A helical surface rich in glycine and alanine poses a chemical problem: it offers few side chains to grip, so a binder must fit closely against the helices while also suiting the charged and bulky residues nearby. Here that surface belongs to a resolvase/invertase-type recombinase catalytic domain-containing protein from Microbacterium, and the binder is an antibody Fv.

Target sequence: MYSFALDQYGGSAQAWGRALAHREVADAIATLEQAGATLVSLVDATDWRSEGFRALHEMLARVRDDTGAQVGSLRIRQWELEGSE

Starting heavy and light chains: VH: QVQLVESGGGVVRPGRSLRLSCAASGFTVGIYYMNWVRQAPGKGLEWVAYILGIGGKKYYRDSVKGRFTISRDDSKNTLYLQMNSLRTEDTAVYYCARLHYYYVSSSIPAFTIDVWGLGTTVTVSS VL: DIVMTQSPLSLSVTPGEPASISCRSSQSLLNSDGKTYFDWYLQKPGHSPQLLIYLVSNRASGVPDRFSGSGSGTEYTLKISRVEAEDVGVYYCMQIWRGIITFGQGTKLEIK

All structures and outcomes here are computed predictions, untested by experiment. Numbering runs sequentially along each chain, following no antibody scheme. Each round makes its swaps on the template, the best design so far, and is judged against it.

Round 1. Which way is affinity predicted to shift with heavy-chain tyrosine 103 to valine, heavy-chain phenylalanine 111 to tryptophan and light-chain aspartate 33 to glutamate?

Result: Downward; affinity likely drops, and the template stays. In the template, heavy-chain Tyr103 lies against target Gly36, Val40 and Arg64, heavy-chain Phe111 meets target Ile76 and Trp79, and light-chain Asp33 forms a salt bridge with target Arg75. The variant cannot be placed reliably, so its contacts cannot explain the loss.

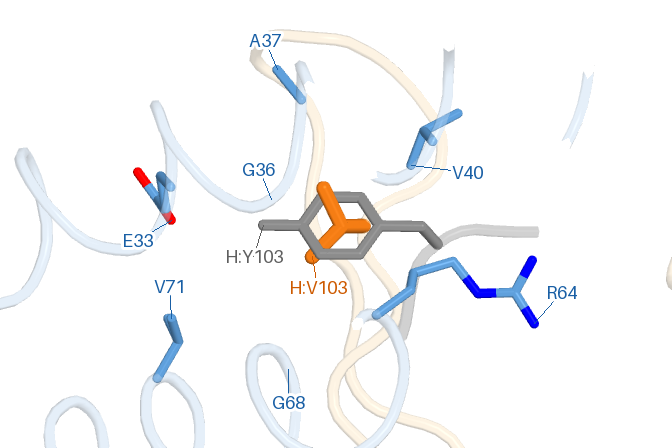
Heavy-chain tyrosine 103 to valine near target Gly36, Val40 and Arg64, with the old side chain gray, the new one orange and target residues blue. The close-ups each come from a single predicted structure, whose polar contacts are dashed; the discussion ignores those that don't recur across predictions.

Round 2. Do heavy-chain phenylalanine 27 to glycine, isoleucine 31 to valine and tyrosine 101 to leucine make the modelled binder stickier?

Result: No, it is predicted to be about equally sticky, and the template stays. Heavy-chain Leu101 loses tyrosine's hydrogen bond to target Glu33 but still covers target Gly68, Val71 and Gly72, suggesting that nonpolar coverage matters more than that bond. Heavy-chain Val31 keeps contact with target Asp66, while position 27 has no lasting contact either way.

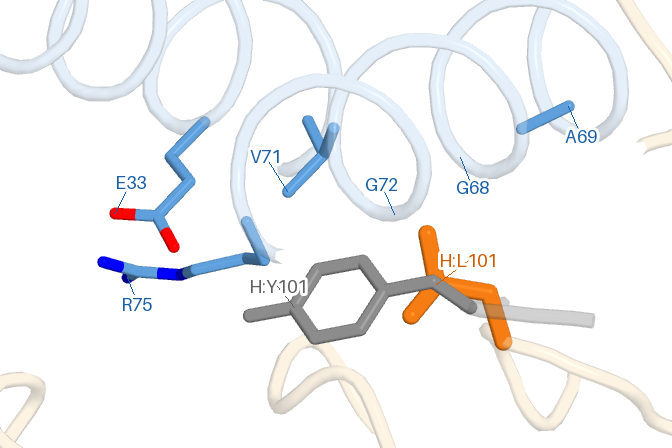
Heavy-chain tyrosine 101 to leucine beside target Glu33, Gly68, Val71 and Gly72.

Round 3. Do heavy-chain lysine 57 to asparagine and proline 109 to leucine hurt or help predicted binding?

Result: Neither, so the swaps are set aside. Neutral heavy-chain Asn57 gives up the salt bridge to target Glu80. Heavy-chain Leu109 reaches target Glu33, which loses its hydrogen bond from heavy-chain Tyr101. The bridge may be worth little, or new contacts may offset its loss.

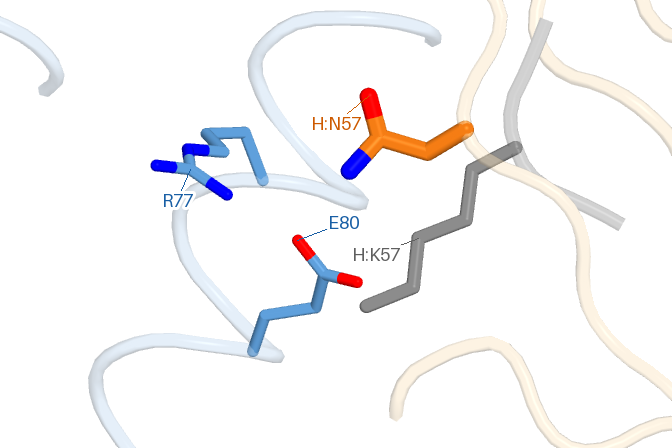
Heavy-chain lysine 57 to asparagine near target Arg77 and Glu80.

Round 4. Is binding expected to be worse than the template's after light-chain asparagine 31 to phenylalanine and aspartate 33 to glutamine?

Result: Yes, it is predicted to be worse, and the template stays. Light-chain Asn31 originally rests on target Trp79, and glutamine removes the charge that pairs with target Arg75. Added bulk or lost charge could be responsible, but there is no trustworthy bound structure to distinguish them.

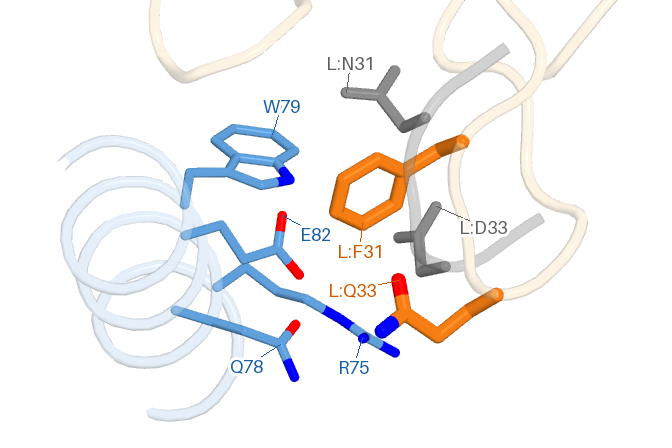
Light-chain aspartate 33 to glutamine and asparagine 31 to phenylalanine near target Arg75 and Trp79.

Round 5. Do heavy-chain tyrosine 103 to phenylalanine and serine 106 to proline leave computed binding unchanged?

Result: No, predicted binding goes up, and both swaps enter the template. Without its hydroxyl, the heavy-chain 103 ring keeps target Gly36 and Arg64, leaves Val40, and adds Glu33, Thr67 and Gly68. Heavy-chain Pro106 covers target Ala37 and Val40, where serine only grazed the valine. Less polar side chains plausibly suit this patch, and proline may steady the loop, but neither swap is tested alone.

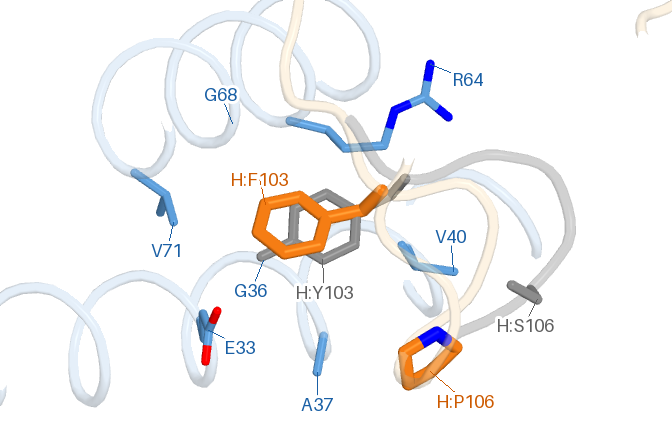
Heavy-chain tyrosine 103 to phenylalanine and serine 106 to proline near target Gly36, Ala37, Val40 and Gly68.

Round 6. Which way does predicted affinity move with heavy-chain tyrosine 33 to phenylalanine, heavy-chain tyrosine 101 to lysine and light-chain asparagine 31 to glycine?

Result: Downward; affinity likely falls, so none is kept. Heavy-chain Lys101 abandons target Glu33, Gly68, Val71 and Gly72, and light-chain Gly31 loses target Trp79. Heavy-chain Phe33 retains target Ile76 and adds Gly72, making the other two swaps likelier causes. A flexible, charged lysine seems a poor substitute for a flat ring here.

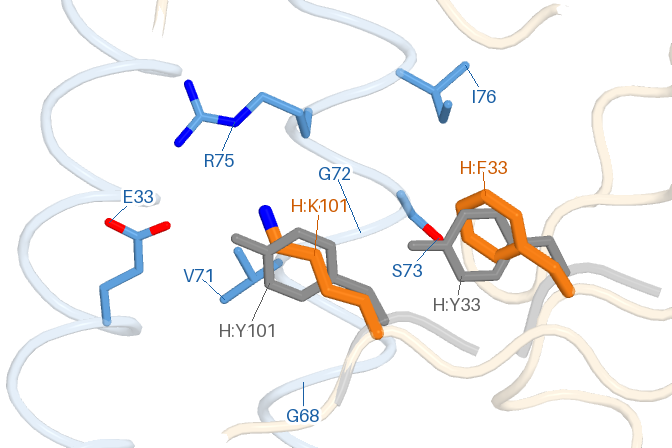
Heavy-chain tyrosine 101 to lysine and tyrosine 33 to phenylalanine near target Glu33, Gly72 and Ile76.

Round 7. Do heavy-chain isoleucine 31 to asparagine, leucine 99 to threonine and phenylalanine 111 to isoleucine make the modelled binder stickier?

Result: No, it is predicted to be less sticky, and the template stays. Heavy-chain Ile111 keeps target Trp79 but trades nonpolar Ile76 for Arg75, plausibly a poorer match. Heavy-chain Asn31 only brushes target Asp66 and Ala69. Heavy-chain position 99 makes no steady contact, though it could affect loop shape.

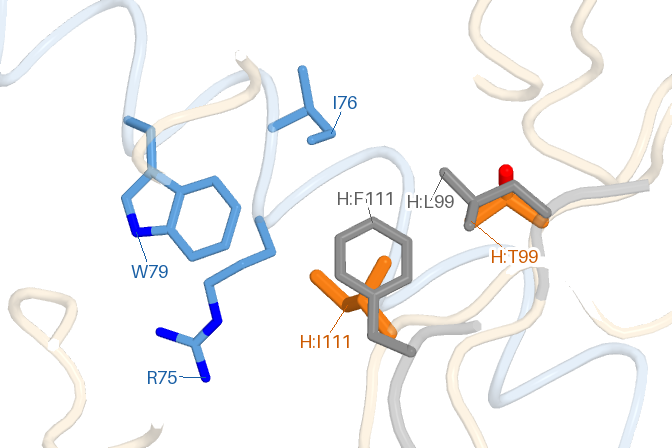
Heavy-chain phenylalanine 111 to isoleucine and leucine 99 to threonine, with target Arg75, Ile76 and Trp79.

Round 8. Do heavy-chain tyrosine 33 to isoleucine, isoleucine 54 to aspartate and valine 104 to proline hurt or help predicted binding?

Result: They are predicted to help, and all three join the template. Heavy-chain Ile33 spans target Gly72, Ser73 and Ile76, where the previous template's tyrosine meets only Ile76. Yet heavy-chain Asp54 gives up close contact with target Gln70, Ser73 and Leu74, and heavy-chain Pro104 has no steady partner. A snugger branched side chain or a stiffer loop may outweigh the losses, but the credit cannot be divided.

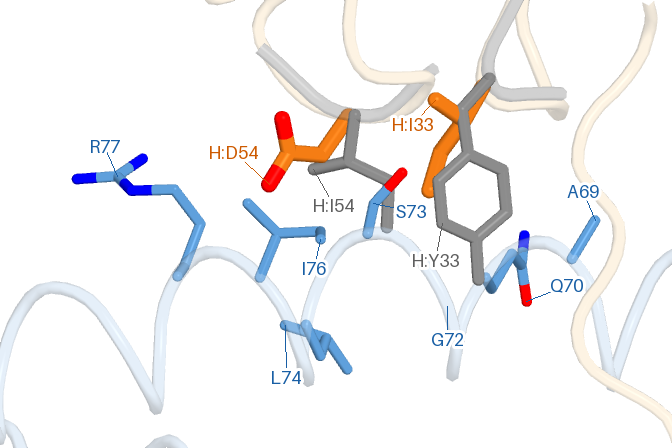
Heavy-chain tyrosine 33 to isoleucine and isoleucine 54 to aspartate near target Gly72, Ser73, Ile76 and Arg77.

Round 9. Is predicted binding worse after heavy-chain tyrosine 50 to isoleucine, light-chain isoleucine 96 to valine and light-chain arginine 98 to valine?

Result: No, it is expected to be about the same, and the template stays. Heavy-chain Ile50 scarcely reaches target Ile76. Light-chain Val98 lets go of target Trp79 while light-chain Val96 and Trp97 settle against it, so gains and losses may cancel.

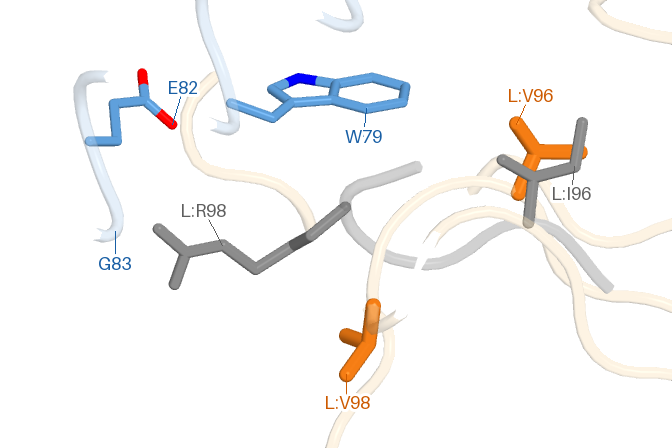
Light-chain arginine 98 to valine and isoleucine 96 to valine around target Trp79.

Round 10. Do heavy-chain tyrosine 59 to glycine, histidine 100 to methionine and tyrosine 101 to histidine leave computed binding unchanged?

Result: No, predicted binding goes down, and the swaps are dropped. Lacking a side chain, heavy-chain Gly59 loses target Ile76 and the hydrogen bond to target Glu80. Heavy-chain Met100 and His101 lose hydrogen bonds to the target's Asp65 backbone and Glu33, respectively. The Glu33 bond appears dispensable in earlier rounds, which points toward the other losses.

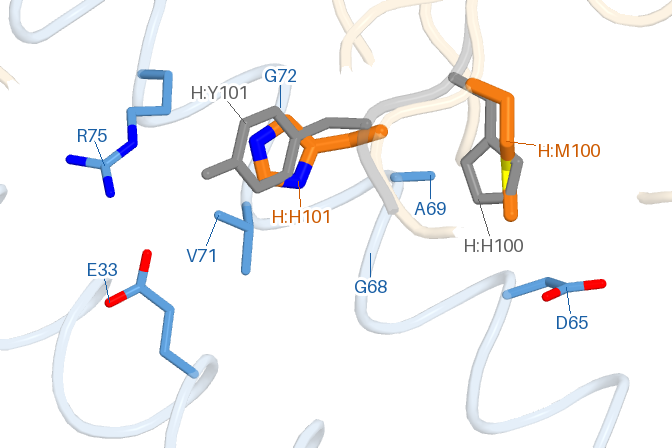
Heavy-chain tyrosine 101 to histidine and histidine 100 to methionine near target Glu33, Asp65 and Val71.

Round 11. Which way is affinity predicted to shift with heavy-chain isoleucine 31 to lysine, heavy-chain histidine 100 to asparagine and light-chain asparagine 31 to histidine?

Result: Neither way; affinity is likely unchanged, and the template stays. Heavy-chain Lys31 gains a salt bridge to target Asp66, which loses its hydrogen bond from heavy-chain Tyr32. Heavy-chain Asn100 releases target Asp65 and Ala69, while light-chain His31 remains on target Trp79. The new charge pair may merely repay those losses.

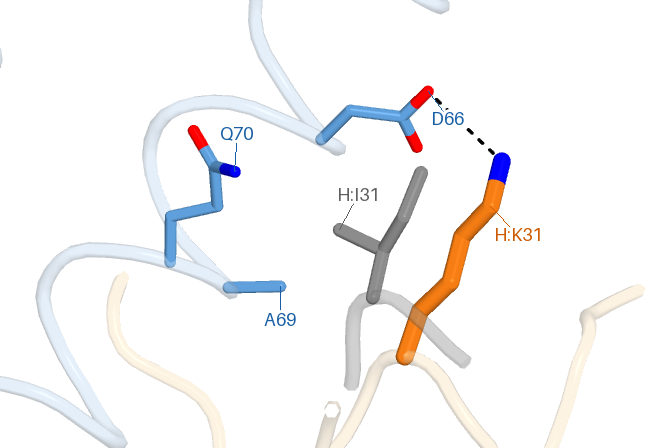
Heavy-chain isoleucine 31 to lysine near target Asp66, Ala69 and Gln70.

Round 12. Do heavy-chain tyrosine 32 to histidine and light-chain arginine 98 to isoleucine make the modelled binder stickier?

Result: No, predicted stickiness is about equal, and neither is kept. Heavy-chain His32 stays on target Ala69 without the hydrogen bond to target Asp66. Light-chain Ile98 leans on target Trp79 as arginine does, suggesting that this contact needs no positive charge.

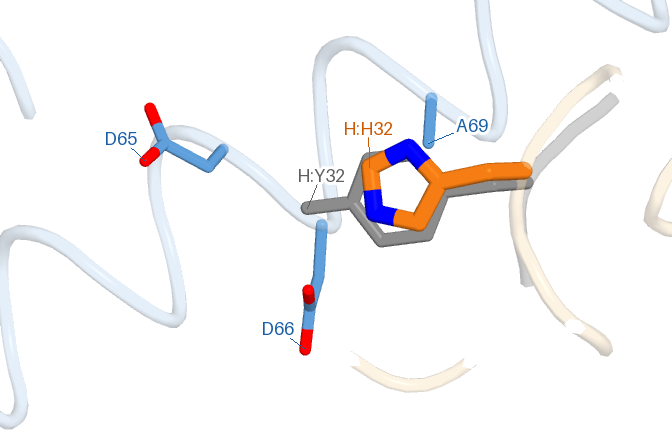
Heavy-chain tyrosine 32 to histidine near target Asp65, Asp66 and Ala69.

Round 13. Do heavy-chain isoleucine 31 to valine and light-chain serine 32 to threonine hurt or help predicted binding?

Result: Neither, and the template stays. Heavy-chain Val31, one carbon smaller, still meets target Asp66. Light-chain Thr32 retains a hydroxyl and the hydrogen bond to target Glu82, so both swaps preserve the existing chemistry.

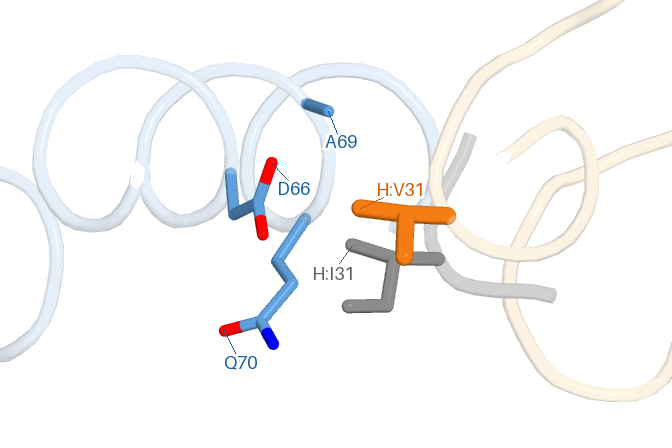
Heavy-chain isoleucine 31 to valine near target Asp66, Ala69 and Gln70.

Round 14. Is predicted binding worse after heavy-chain isoleucine 33 to threonine, glycine 53 to proline and phenylalanine 111 to leucine?

Result: Yes, it is expected to be worse, so none is kept. Heavy-chain Thr33 holds only target Ile76, and heavy-chain Leu111 only target Trp79; both lose target Gly72. Heavy-chain Pro53 touches target Ser73 but lacks glycine's backbone hydrogen bond to it. Thinner coverage of this helix is a plausible cause.

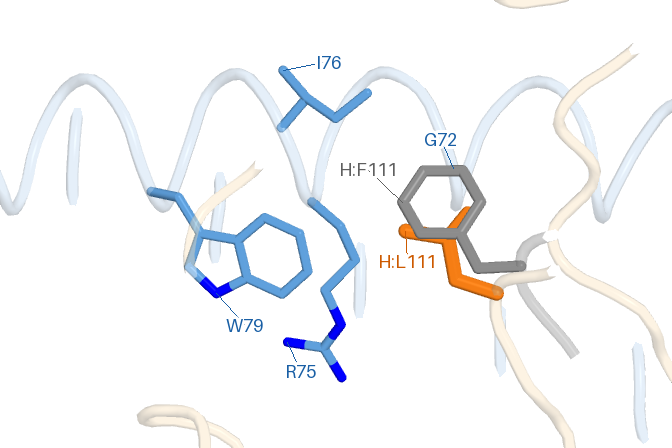
Heavy-chain phenylalanine 111 to leucine near target Gly72, Ile76 and Trp79.

Round 15. Do heavy-chain tyrosine 50 to lysine, heavy-chain tyrosine 101 to proline and light-chain asparagine 31 to tyrosine leave computed binding unchanged?

Result: No, predicted binding goes down, and the template stays. Heavy-chain Pro101 meets target Asp65 and Gly68 instead of Glu33, Val71 and Gly72. Heavy-chain Lys50 brings a charge near nonpolar target Ile76 while hardly touching it. Either could be costly, whereas light-chain Tyr31 maintains contact with target Trp79.

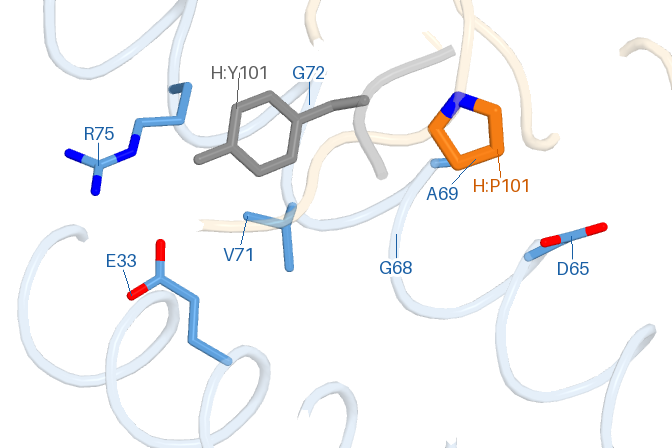
Heavy-chain tyrosine 101 to proline near target Asp65, Gly68, Val71 and Gly72.

Round 16. Which way does predicted affinity move with heavy-chain tyrosine 102 to glutamine and light-chain isoleucine 96 to leucine?

Result: Upward; affinity likely rises, and both swaps enter the template. Light-chain Leu96, branching farther from the backbone, rests against target Trp79, which isoleucine only skims. Heavy-chain Gln102 grazes target Asp65, and its neighbour Phe103 regains target Gly36, Thr67 and Gly68. Both changes may contribute, although similar contacts bring no net gain in rounds 9 and 12.

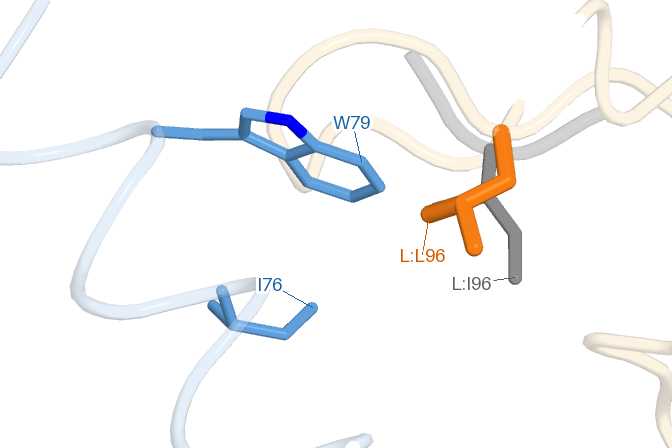
Light-chain isoleucine 96 to leucine near target Ile76 and Trp79.

Round 17. Do light-chain leucine 96 to methionine and glycine 99 to serine make the modelled binder stickier?

Result: No, it is predicted to be about equally sticky, and the template stays. Light-chain Met96 offers target Trp79 a comparable nonpolar surface. Light-chain Ser99, like glycine, remains at the fringe of target Ile76 and Trp79.

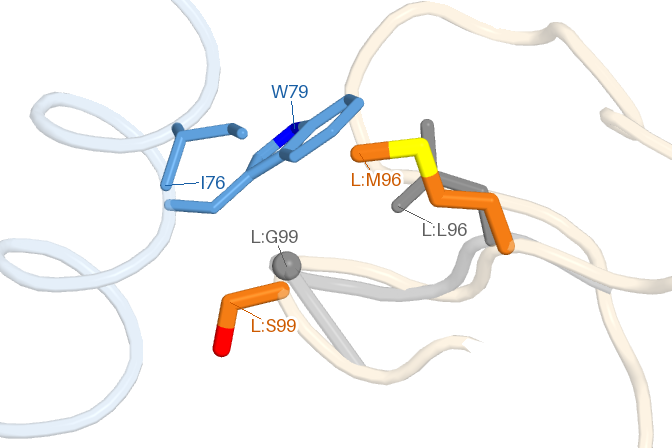
Light-chain leucine 96 to methionine and glycine 99 to serine near target Ile76 and Trp79.

Round 18. Do heavy-chain isoleucine 31 to asparagine and phenylalanine 111 to tryptophan hurt or help predicted binding?

Result: They are predicted to hurt, and neither is kept. Heavy-chain Trp111 retains target Gly72, Ile76 and Trp79 and adds Arg75, so its contacts do not explain the drop. The larger ring may fit less comfortably, or the looser contact of heavy-chain Asn31 with target Asp66 may matter.

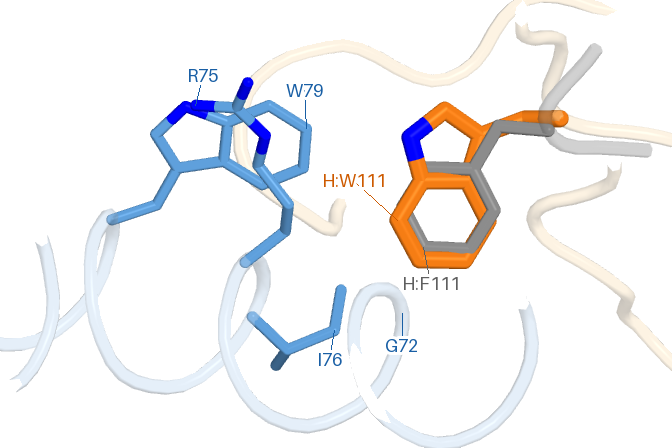
Heavy-chain phenylalanine 111 to tryptophan near target Gly72, Arg75, Ile76 and Trp79.

The best design overall comes from round 16 and is predicted to bind far better than the start. It carries heavy-chain Ile33, Asp54, Gln102, Phe103, Pro104 and Pro106, with light-chain Leu96.

Final sequences: VH: QVQLVESGGGVVRPGRSLRLSCAASGFTVGIYIMNWVRQAPGKGLEWVAYILGDGGKKYYRDSVKGRFTISRDDSKNTLYLQMNSLRTEDTAVYYCARLHYQFPSPSIPAFTIDVWGLGTTVTVSS VL: DIVMTQSPLSLSVTPGEPASISCRSSQSLLNSDGKTYFDWYLQKPGHSPQLLIYLVSNRASGVPDRFSGSGSGTEYTLKISRVEAEDVGVYYCMQLWRGIITFGQGTKLEIK

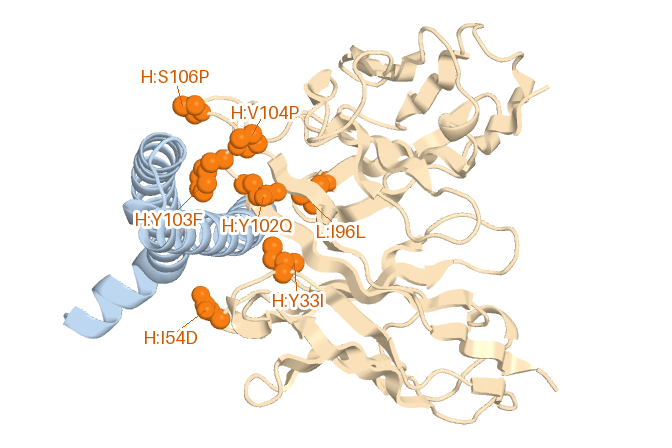
The whole final complex, with the target pale blue, the binder pale orange and side chains that differ from the start as orange spheres.

For this target, the predictions favor close nonpolar coverage of the helices. On the heavy chain, that means phenylalanine at 103 over target Gly36 and Gly68, tyrosine or leucine at 101 over target Val71 and Gly72, isoleucine at 33 along target Gly72, Ser73 and Ile76, and phenylalanine at 111 against target Ile76 and Trp79. Leucine or methionine suits light-chain position 96, also against target Trp79, and heavy-chain prolines at 104 and 106 accompany gains.

Around that core, the favored designs keep light-chain Asp33 paired with target Arg75, a hydroxyl at light-chain 32 for target Glu82, and heavy-chain Tyr59 on target Ile76 and Glu80. Heavy-chain 57 and light-chain 98 appear more tolerant. The predictions argue against replacing heavy-chain Phe111 or light-chain Asp33, against lysine, histidine or proline at heavy-chain 101, and against asparagine at heavy-chain 31. Because every swap comes with others, each of these preferences remains an inference.